# An antibody Fv against a Capnocytophaga protein, mutation by mutation

The target was an NADP-dependent oxidoreductase domain-containing protein from Capnocytophaga, possibly a single domain of it. The site spanned helices, strands and adjoining loops, with exposed aromatic side chains among charged ones.

Target sequence: MKTEKTKIPQHVAMSWCWENGITIYPIPLVPNGGSMKICVNNNGEETIGKDIYYNKTHKIYDKIKELYVTIYNKNNKL

Starting Fv: VH: QITLKESGPTLVKPTQTLTLTCTFSGFSSKKGPVHVSWIRQPPGKALEWLALILSRRAIFNNPSLKSRLTVTKDTSKNQVVLTMTNMDPVDTATYYCARINPYFSLDYWGQGTLVTVSS VL: DIQMTQSPSSLSTSVGDRVTITCRASQGINDELAWYQQKPGKAPKLLINEASFLQSGVASRFSGSGSGTDFTFTISSLQPEDVATYFCQQVYDFHWTFGQGTKLEIK

Computed backbone of the complex, before any changes:
């Protein structure tokens, strides 16, 4: 019987991603603009998400940390 | 052992451009790429965050200074370079570079370099 | 930007005393706060990240607590080598800010 997946600590996921050339960060839509998209950089290959975040009203940084966990889980399943 | 060291001029005249280099060593691939922040501290005053660099395209500058700051990274030399334009006596401070850990905290700091801006 | 306010600005107390320093954020920052110790003439040293996670090699008399906007740093029994200035730092967004510092002295 398989157990449910346990939540991985964010620092474990972020450290693994960094060691494997993966960084996740916001990119402003226009210079000095407050609207941002999230970029995943995988060893130089950038993938930009469709969702738009407003720095003042969105928890873009919480979302970035969630993405580190998502990427970690996707690459470390049995 | 991870180390960082700041290098550059210690005396700069007003209006000149300051260029500081952070050289880091003692890192291994198991610890991941080195992410760096620049921080300054005027004598007897609080720490002020200047900038951070996660990759060539992920550079964040303090908004109050952003037009004056440029940060670049040369991974082949294990160096991060800070350039700050139009220096003024109020910019007199000790300048530090530090490593950003996965918790976005600064776990390894250079010894700092005092930059004095005066005519 | 997110303002970090430390209290008190300075503190003078005796060896063996409990020391409490607080840090208040102008908006919620979850637990994304670090504490640093800076001795005169030296670079800051990271003591605590994520409000309460003690760094390796840091004495167990140091502790931190809090979340949201109110954070506390404690030295359970002050030692002579703890004379320093202490800073908090929020790392919630990519515009990091430090508290103004708390200077700790021994009577």
């Amino acid at each position: 019987m398989k157990t449910e997946k346990t939540k991985i600590p964010q620092h474990v996921a972020m450290s693994w991603c960094w060691e494997n050339g993966i960084t996740i960060y916001p990119i402003p839509l226009v210079p000095n603009g407050g609207s941002m998209k999230i970029c995943v950089n995988n060893n130089g290959e950038e993938t930009i998400g469709k969702d738009i975040y407003y720095n003042k009203t969105h928890k873009i940084y919480d979302k970035i940390k969630e993405l580190y966990v998502t990427i970690y889980n996707k690459n470390n399943k049995l | 052992q991870i180390t960082l060291k700041e290098s550059g001029p210690t005396l700069v005249k007003p209006t000149q451009t300051l260029t500081l280099t952070c050289t880091f060593s003692g890192f291994s691939s198991k610890k991941g790429p080195v992410h760096v922040s620049w921080i300054r501290q005027p004598p007897g005053k609080a720490l002020e965050w200047l900038a951070l660099i996660l990759s060539r395209r992920a550079i964040f500058n303090n908004p109050s200074l952003k037009s004056r700051l440029t940060v670049t990274k040369d991974t082949s030399k294990n160096q991060v370079v800070l350039t700050m334009t139009n220096m003024d006596p109020v910019d007199t401070a000790t300048y530090y570079c530090a490593r950003i850990n996965p918790y976005f905290s600064l776990d390894y700091w250079g010894q700092g370099t005092l930059v004095t801006v005066s005519s | 930007d997110i303002q970090m306010t430390q209290s008190p600005s300075s503190l003078s107390t005796s060896v063996g005393d409990r020391v409490t320093i607080t840090c208040r954020a102008s908006q919620g920052i979850n637990d994304e706060l670090a504490w640093y110790q800076q001795k005169p003439g030296k670079a800051p040293k990271l003591l605590i990240n994520e409000a309460s996670f003690l760094q390796s090699g840091v004495a167990s008399r140091f502790s931190g607590s809090g979340s949201g906007t109110d954070f506390t740093f404690t030295i359970s029994s002050l030692q002579p080598e703890d004379v320093a200035t202490y800073f908090c730092q929020q790392v919630y967004d990519f515009h990091w800010t430090f508290g103004q510092g708390t200077k700790l002295e021994i009577k």

All structures and effects described here came from computational assessment of the interface, and none from experiment. Numbering is sequential along each chain. Antibody residues are labelled heavy or light, and unlabelled residues belong to the target.

At the outset, heavy Pro33, His35 and Pro102 gathered around Trp18, heavy Leu54 and Ala58 lay against Tyr25, and light Phe94 met Pro26 and Tyr61. Salt bridges joined heavy Arg57 to Glu46 and light Glu32 to Lys65. A script chose the mutations, and each step was built on and compared with the running best.

## 1. Heavy A58I + light D93W

Heavy A58I + light D93W was predicted to be neutral, so the start remained the running best. Heavy Ile58 traded Tyr25 for Ile27, and light Trp93 reached Gly34 and Met36, whereas the aspartate had only grazed Tyr61. The pose shifted, and the new contacts brought no net gain.

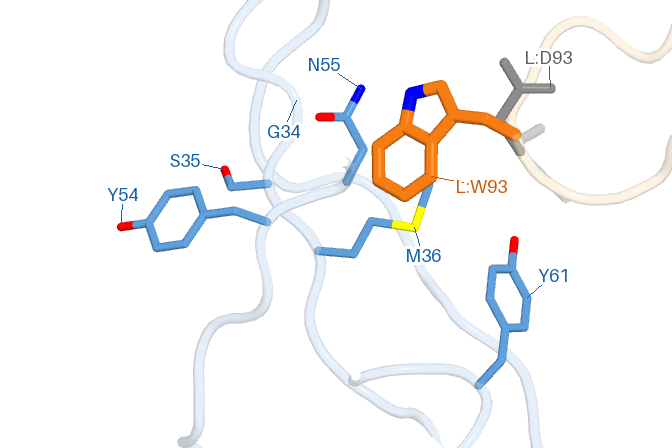
Light D93W near Gly34, Met36 and Tyr61, with the old binder laid onto the new pose, the old side chain gray, the new one orange and target residues blue. These views use one predicted model apiece and draw its polar contacts as dashes; some don't hold up in repeat predictions, and the text doesn't count them.

## 2. Heavy A58V + heavy I100L

Heavy A58V + heavy I100L was computed to be unfavorable and was dropped. The alanine had rested on Tyr25, and the isoleucine had brushed Trp18. The variant could not be placed reliably on the target, so contacts offered no explanation.

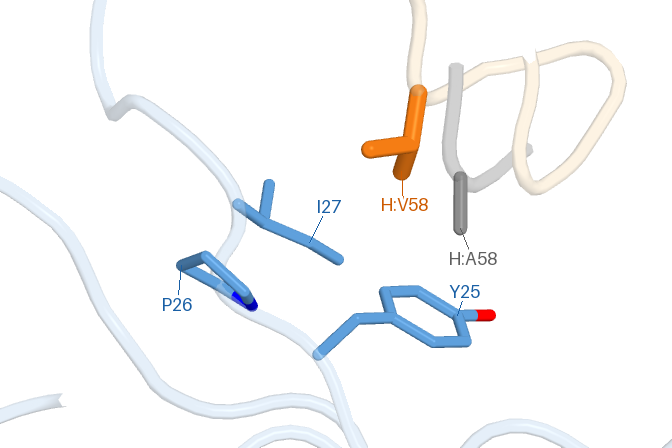
Heavy A58V beside Tyr25, Pro26 and Ile27.

## 3. Heavy F60W + light Y92S

With heavy F60W + light Y92S the modelled interface improved greatly, giving a new running best. In CDR-H2, heavy Phe60 had scarcely reached Pro26, but the larger indole spread across Pro26, Pro28, Asn32 and Met36. In CDR-L3, light Ser92 replaced a marginal contact with Tyr61 by a hydrogen bond to His58. Prolines and methionine generally suit a broad aromatic ring, although this step could not apportion the credit.

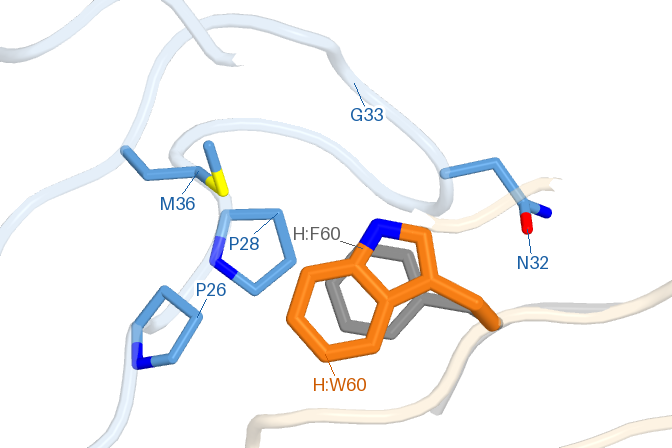
Heavy F60W among Pro26, Pro28, Asn32 and Met36, with the old binder laid onto the new pose.

## 4. Heavy R57I + heavy A58Y

Heavy R57I + heavy A58Y was predicted to be deleterious and was not kept. Heavy Tyr58 contacted Tyr25, Ile27 and Pro28, which the alanine had only skimmed, and hydrogen-bonded to Glu46. Heavy Ile57, however, retained neither the arginine's Glu46 salt bridge nor its Ile27 contact. Those losses may have outweighed the tyrosine's additions.

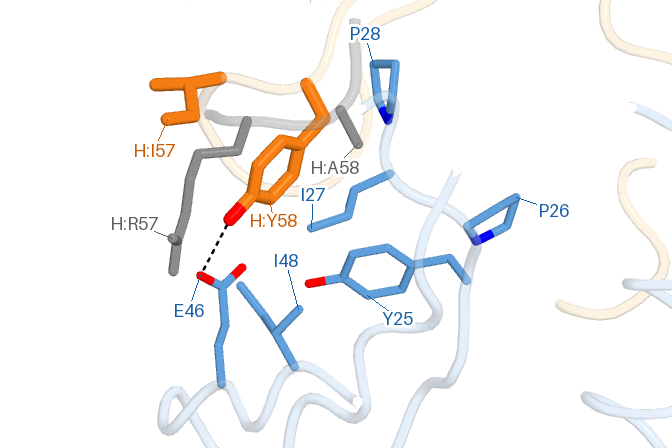
Heavy R57I + heavy A58Y with Tyr25, Ile27, Pro28 and Glu46.

## 5. Light E32R + light S92T

Light E32R + light S92T was computed to be favorable and became the running best. In CDR-L1, light Arg32 kept the glutamate's contact with Tyr61, lost its hydrogen bond to His58 and put a positive charge near Lys65. Light Thr92 gave up the serine's His58 bond and bonded to Tyr61 through its backbone. These contacts did not readily explain the gain.

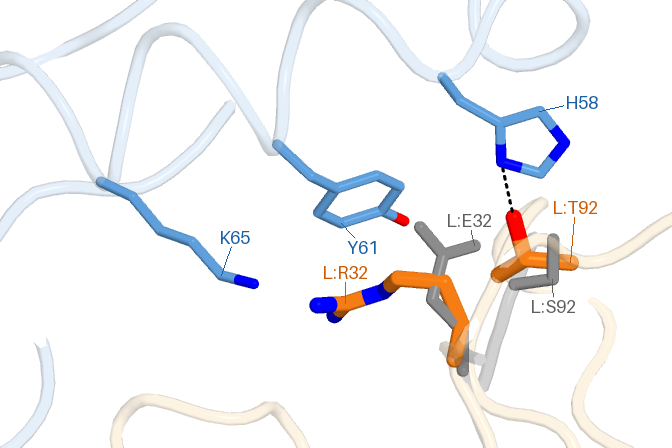
Light E32R + light S92T with His58, Tyr61 and Lys65.

## 6. Heavy H35L + light E50W

The modelled interface deteriorated with heavy H35L + light E50W, and both were discarded. Heavy Leu35 kept the histidine's contact with Trp18 but missed Tyr25. In CDR-L2, light Trp50 lay against Met14 and Lys65 in place of the glutamate's salt bridge to Lys65. Extra nonpolar surface was perhaps a poor exchange for that charge pair.

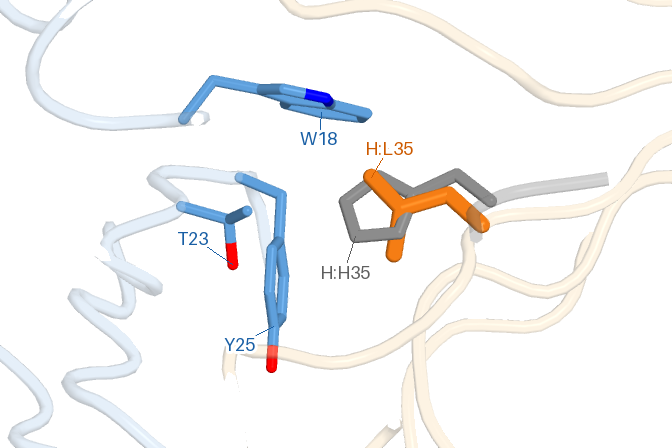
Heavy H35L beside Trp18, Thr23 and Tyr25.

## 7. Heavy P33V + heavy S105F + light T92S

Heavy P33V + heavy S105F + light T92S was predicted to be beneficial, and all three were carried forward. In CDR-H1, heavy Val33 touched both Trp18 and Thr23, where the proline had by then held only Thr23. Light Ser92 recovered the His58 hydrogen bond and kept the backbone bond to Tyr61. Heavy position 105 made no lasting contact before or after, so any effect there was presumably indirect. Elsewhere, heavy Lys31 gained a hydrogen bond to Asn43, and heavy Trp60 one to the Gly33 backbone.

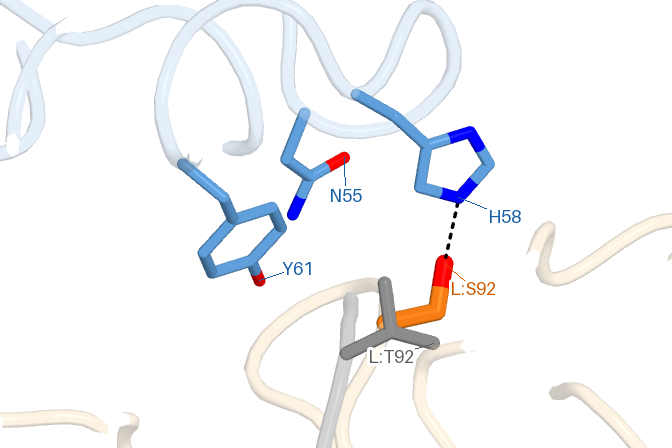
Light T92S with Asn55, His58 and Tyr61.

## 8. Heavy S55N + light G28A

Heavy S55N + light G28A was predicted to be damaging and was set aside. Heavy Asn55 added a hydrogen bond to the serine's contact with Tyr25, while light position 28 stayed at the fringe of His58. The cost may have lain elsewhere, as heavy Lys31 lost its bond to Asn43 and light His95 its bond to the Asn32 backbone.

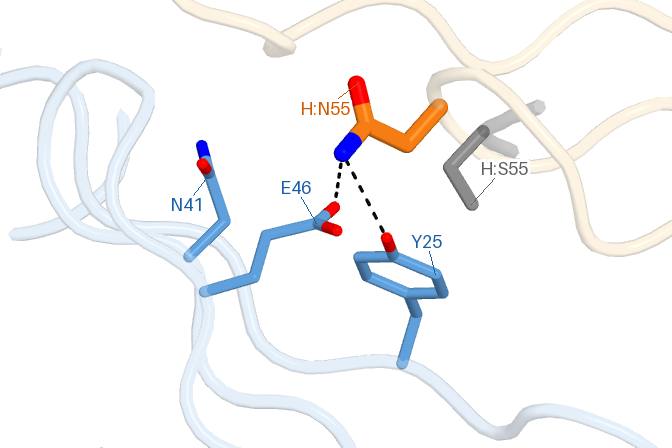
Heavy S55N near Tyr25, Asn41 and Glu46.

## 9. Light Q27D + light S92G

Light Q27D + light S92G was predicted to be tolerated, leaving the running best unchanged. Light Asp27 turned a glancing contact with Lys56 into a salt bridge. Light Gly92 lacked the serine hydroxyl but bonded to both His58 and Tyr61 through its backbone, suggesting that the main chain could do much of the work there.

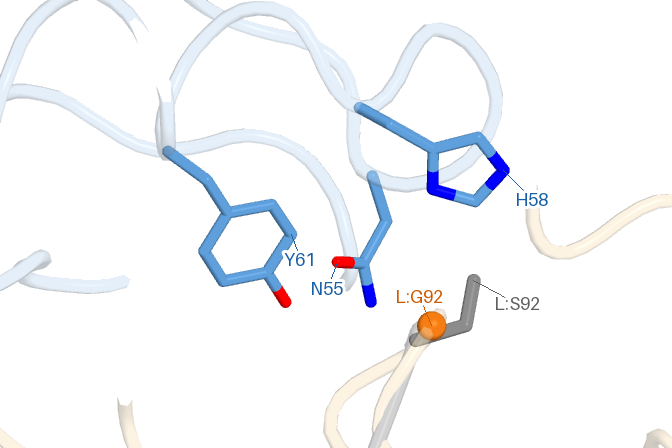
Light S92G with Asn55, His58 and Tyr61.

## 10. Heavy V33Q + heavy N61L + heavy N101I

Heavy V33Q + heavy N61L + heavy N101I was computed to be unfavorable and was dropped. Heavy Leu61 preserved the backbone bond to Asn32, and heavy position 101 stayed marginal to Trp18. The longer, polar heavy Gln33 lost the valine's packing against Trp18 and Thr23, as did neighbouring heavy His35. Loosening of that patch seemed the likeliest cause.

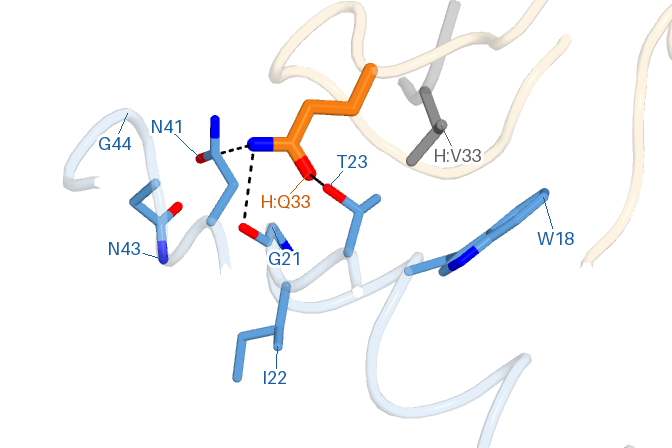
Heavy V33Q with Trp18, Thr23 and Asn41.

## 11. Heavy N101D + light N30S + light H95F

The modelled interface held level with heavy N101D + light N30S + light H95F, and none was retained. Heavy Asp101 still only brushed Trp18, and light Ser30 met His58 as the asparagine had. Light Phe95 leaned on Asn32 instead of hydrogen-bonding to its backbone, possibly an even trade.

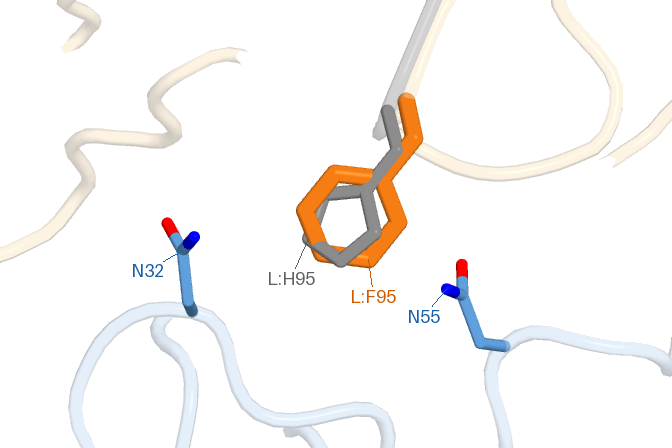
Light H95F beside Asn32 and Asn55.

## 12. Heavy I59N + heavy R99Y + light H95T

Heavy I59N + heavy R99Y + light H95T was predicted to be deleterious, so the running best stood. In CDR-H3, heavy Tyr99 kept the arginine's packing against Trp18 and added a hydrogen bond. But light Thr95 lost the bond to the Asn32 backbone, heavy Asn59 lost a faint Asn32 contact, and heavy Trp60 no longer bonded to Gly33. Reduced contact with that target loop may have contributed.

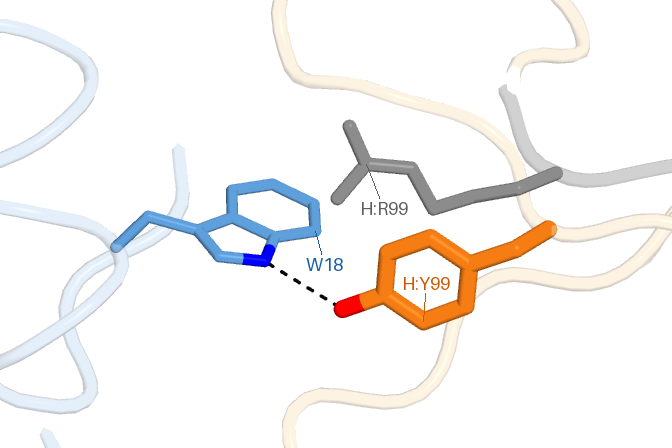
Heavy R99Y beside Trp18.

## 13. Heavy I59L + light V91I + light F94R

With heavy I59L + light V91I + light F94R the modelled interface deteriorated sharply, and the variant was discarded. Heavy Leu59 still grazed Asn32, and light Ile91 kept the backbone bond to Tyr61. Light Arg94 abandoned the phenylalanine's contacts with Pro26, Met36 and Tyr61 for Gly34 and the Asn32 backbone. Removing a ring from that hydrophobic cluster was probably the main cost, though it was not tested alone.

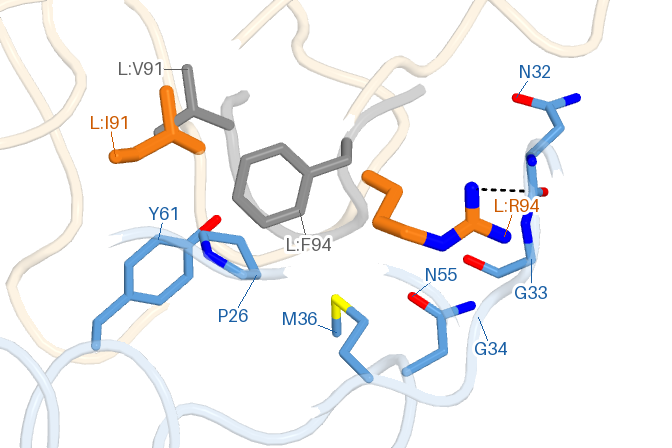
Light V91I + light F94R with Pro26, Asn32, Gly34, Met36 and Tyr61.

## 14. Heavy A58S + light N49Y + light S92Y

Heavy A58S + light N49Y + light S92Y was predicted to be neutral and was not carried forward. Heavy Ser58 swapped the Tyr25 contact for a hydrogen bond to the Pro26 backbone, and light framework position 49 stayed off the target. Light Tyr92 engaged Lys56 instead of His58 and retained the backbone bond to Tyr61. Tolerance of this tyrosine hinted that heavy Trp60 had mattered more in step 3.

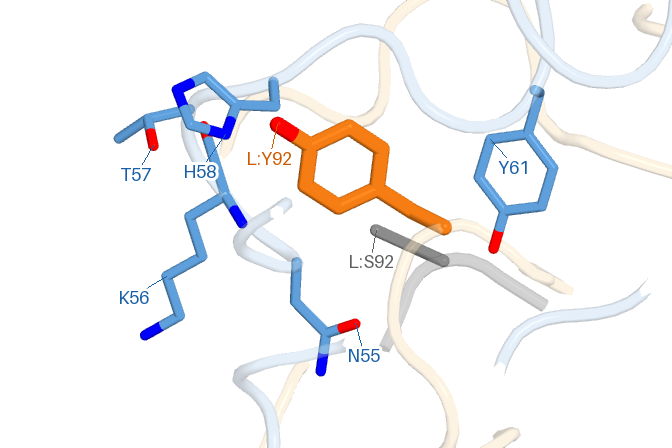
Light S92Y with Lys56, His58 and Tyr61.

## 15. Heavy W60F + light R32M

Heavy W60F + light R32M was computed to be unfavorable and was dropped. Light Met32 lay against Tyr61 as the arginine had. Heavy Phe60 still covered Pro26, Pro28 and Met36 but lost Asn32 and the Gly33 hydrogen bond. The smaller ring, with no indole NH to donate, plausibly accounted for the decline.

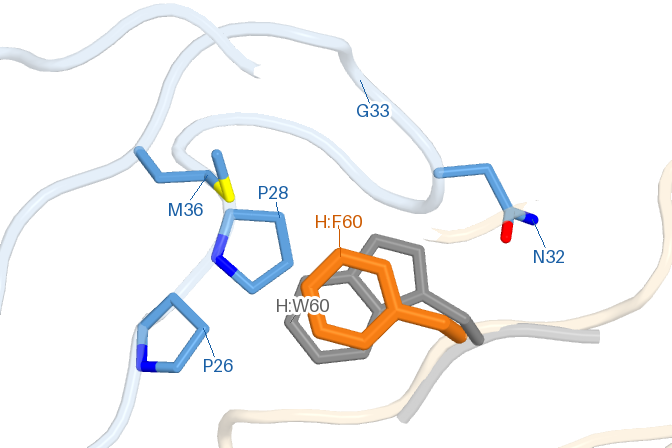
Heavy W60F among Pro26, Pro28, Asn32, Gly33 and Met36.

## 16. Heavy W60K + heavy Y103W

Heavy W60K + heavy Y103W was predicted to be severely damaging, and neither was kept. Heavy Trp103 touched Gln10, His11, Met14 and Lys65, though without the tyrosine's hydrogen bond to the His11 backbone. Heavy Lys60 held none of the indole's contacts. A flexible, charged side chain was probably a poor match for that largely nonpolar surface.

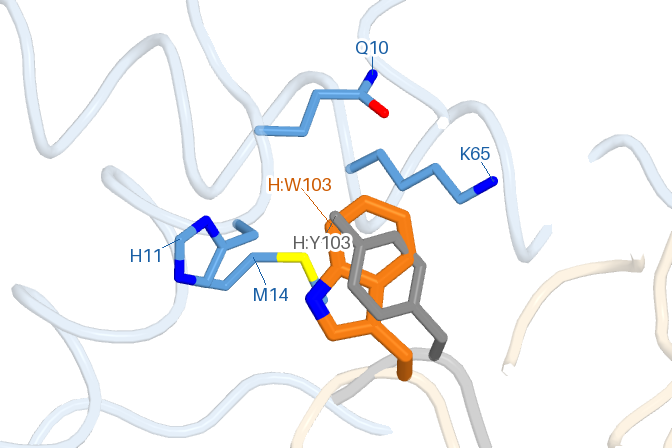
Heavy Y103W with Gln10, His11, Met14 and Lys65.

## 17. Heavy A58F + heavy Y103L

The modelled interface deteriorated with heavy A58F + heavy Y103L, and the running best stood. Heavy Phe58 extended the alanine's Tyr25 contact to Ile27 and Glu46. Heavy Leu103 kept Met14 and Lys65 but lost the His11 backbone bond. Heavy Val33 also left Trp18 and heavy Leu54 left Pro26, so the added bulk may have unsettled neighbouring contacts.

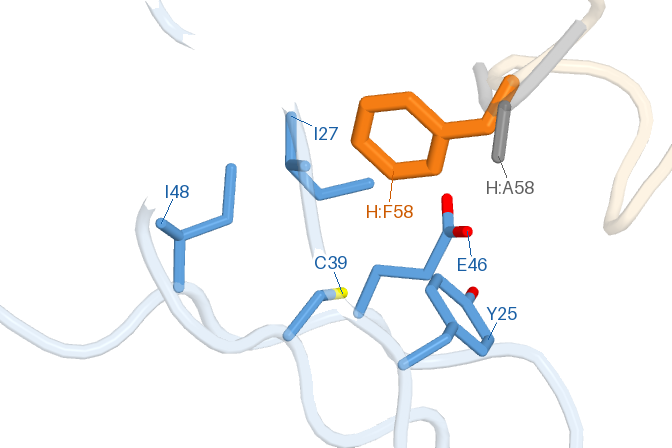
Heavy A58F with Tyr25, Ile27 and Glu46, with the old binder laid onto the new pose.

## What the predictions favored

The best design overall was that of step 7, with a modelled interface greatly improved over the start. It carried heavy P33V + F60W + S105F and light E32R + Y92S.

Final Fv: VH: QITLKESGPTLVKPTQTLTLTCTFSGFSSKKGVVHVSWIRQPPGKALEWLALILSRRAIWNNPSLKSRLTVTKDTSKNQVVLTMTNMDPVDTATYYCARINPYFFLDYWGQGTLVTVSS VL: DIQMTQSPSSLSTSVGDRVTITCRASQGINDRLAWYQQKPGKAPKLLINEASFLQSGVASRFSGSGSGTDFTFTISSLQPEDVATYFCQQVSDFHWTFGQGTKLEIK

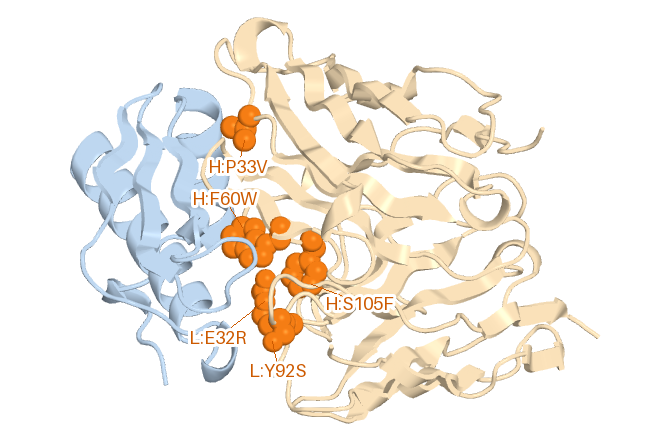
The whole final complex, with the target pale blue, the binder pale orange and side chains that differ from the start as orange spheres.

Since mutations always came in groups, preferences at single positions remained inferences. The predictions most clearly favored aromatic rings around Pro26 and Met36: tryptophan at heavy 60, which also bonded to the Gly33 backbone, and phenylalanine at light 94. Around Trp18 and Thr23 they favored a compact nonpolar residue such as valine at heavy 33, alongside heavy His35. They also favored keeping heavy Tyr103 with its bond to the His11 backbone, heavy Arg57 opposite Glu46 and light Glu50 opposite Lys65.

Light 92 accepted side chains from glycine to tyrosine, probably because its backbone supplied the Tyr61 bond. The predictions argued against a positive charge at heavy 60 or light 94, a long polar residue at heavy 33 and, less certainly, aromatic bulk at heavy 58. Added contacts seldom helped when established packing or salt bridges were lost with them.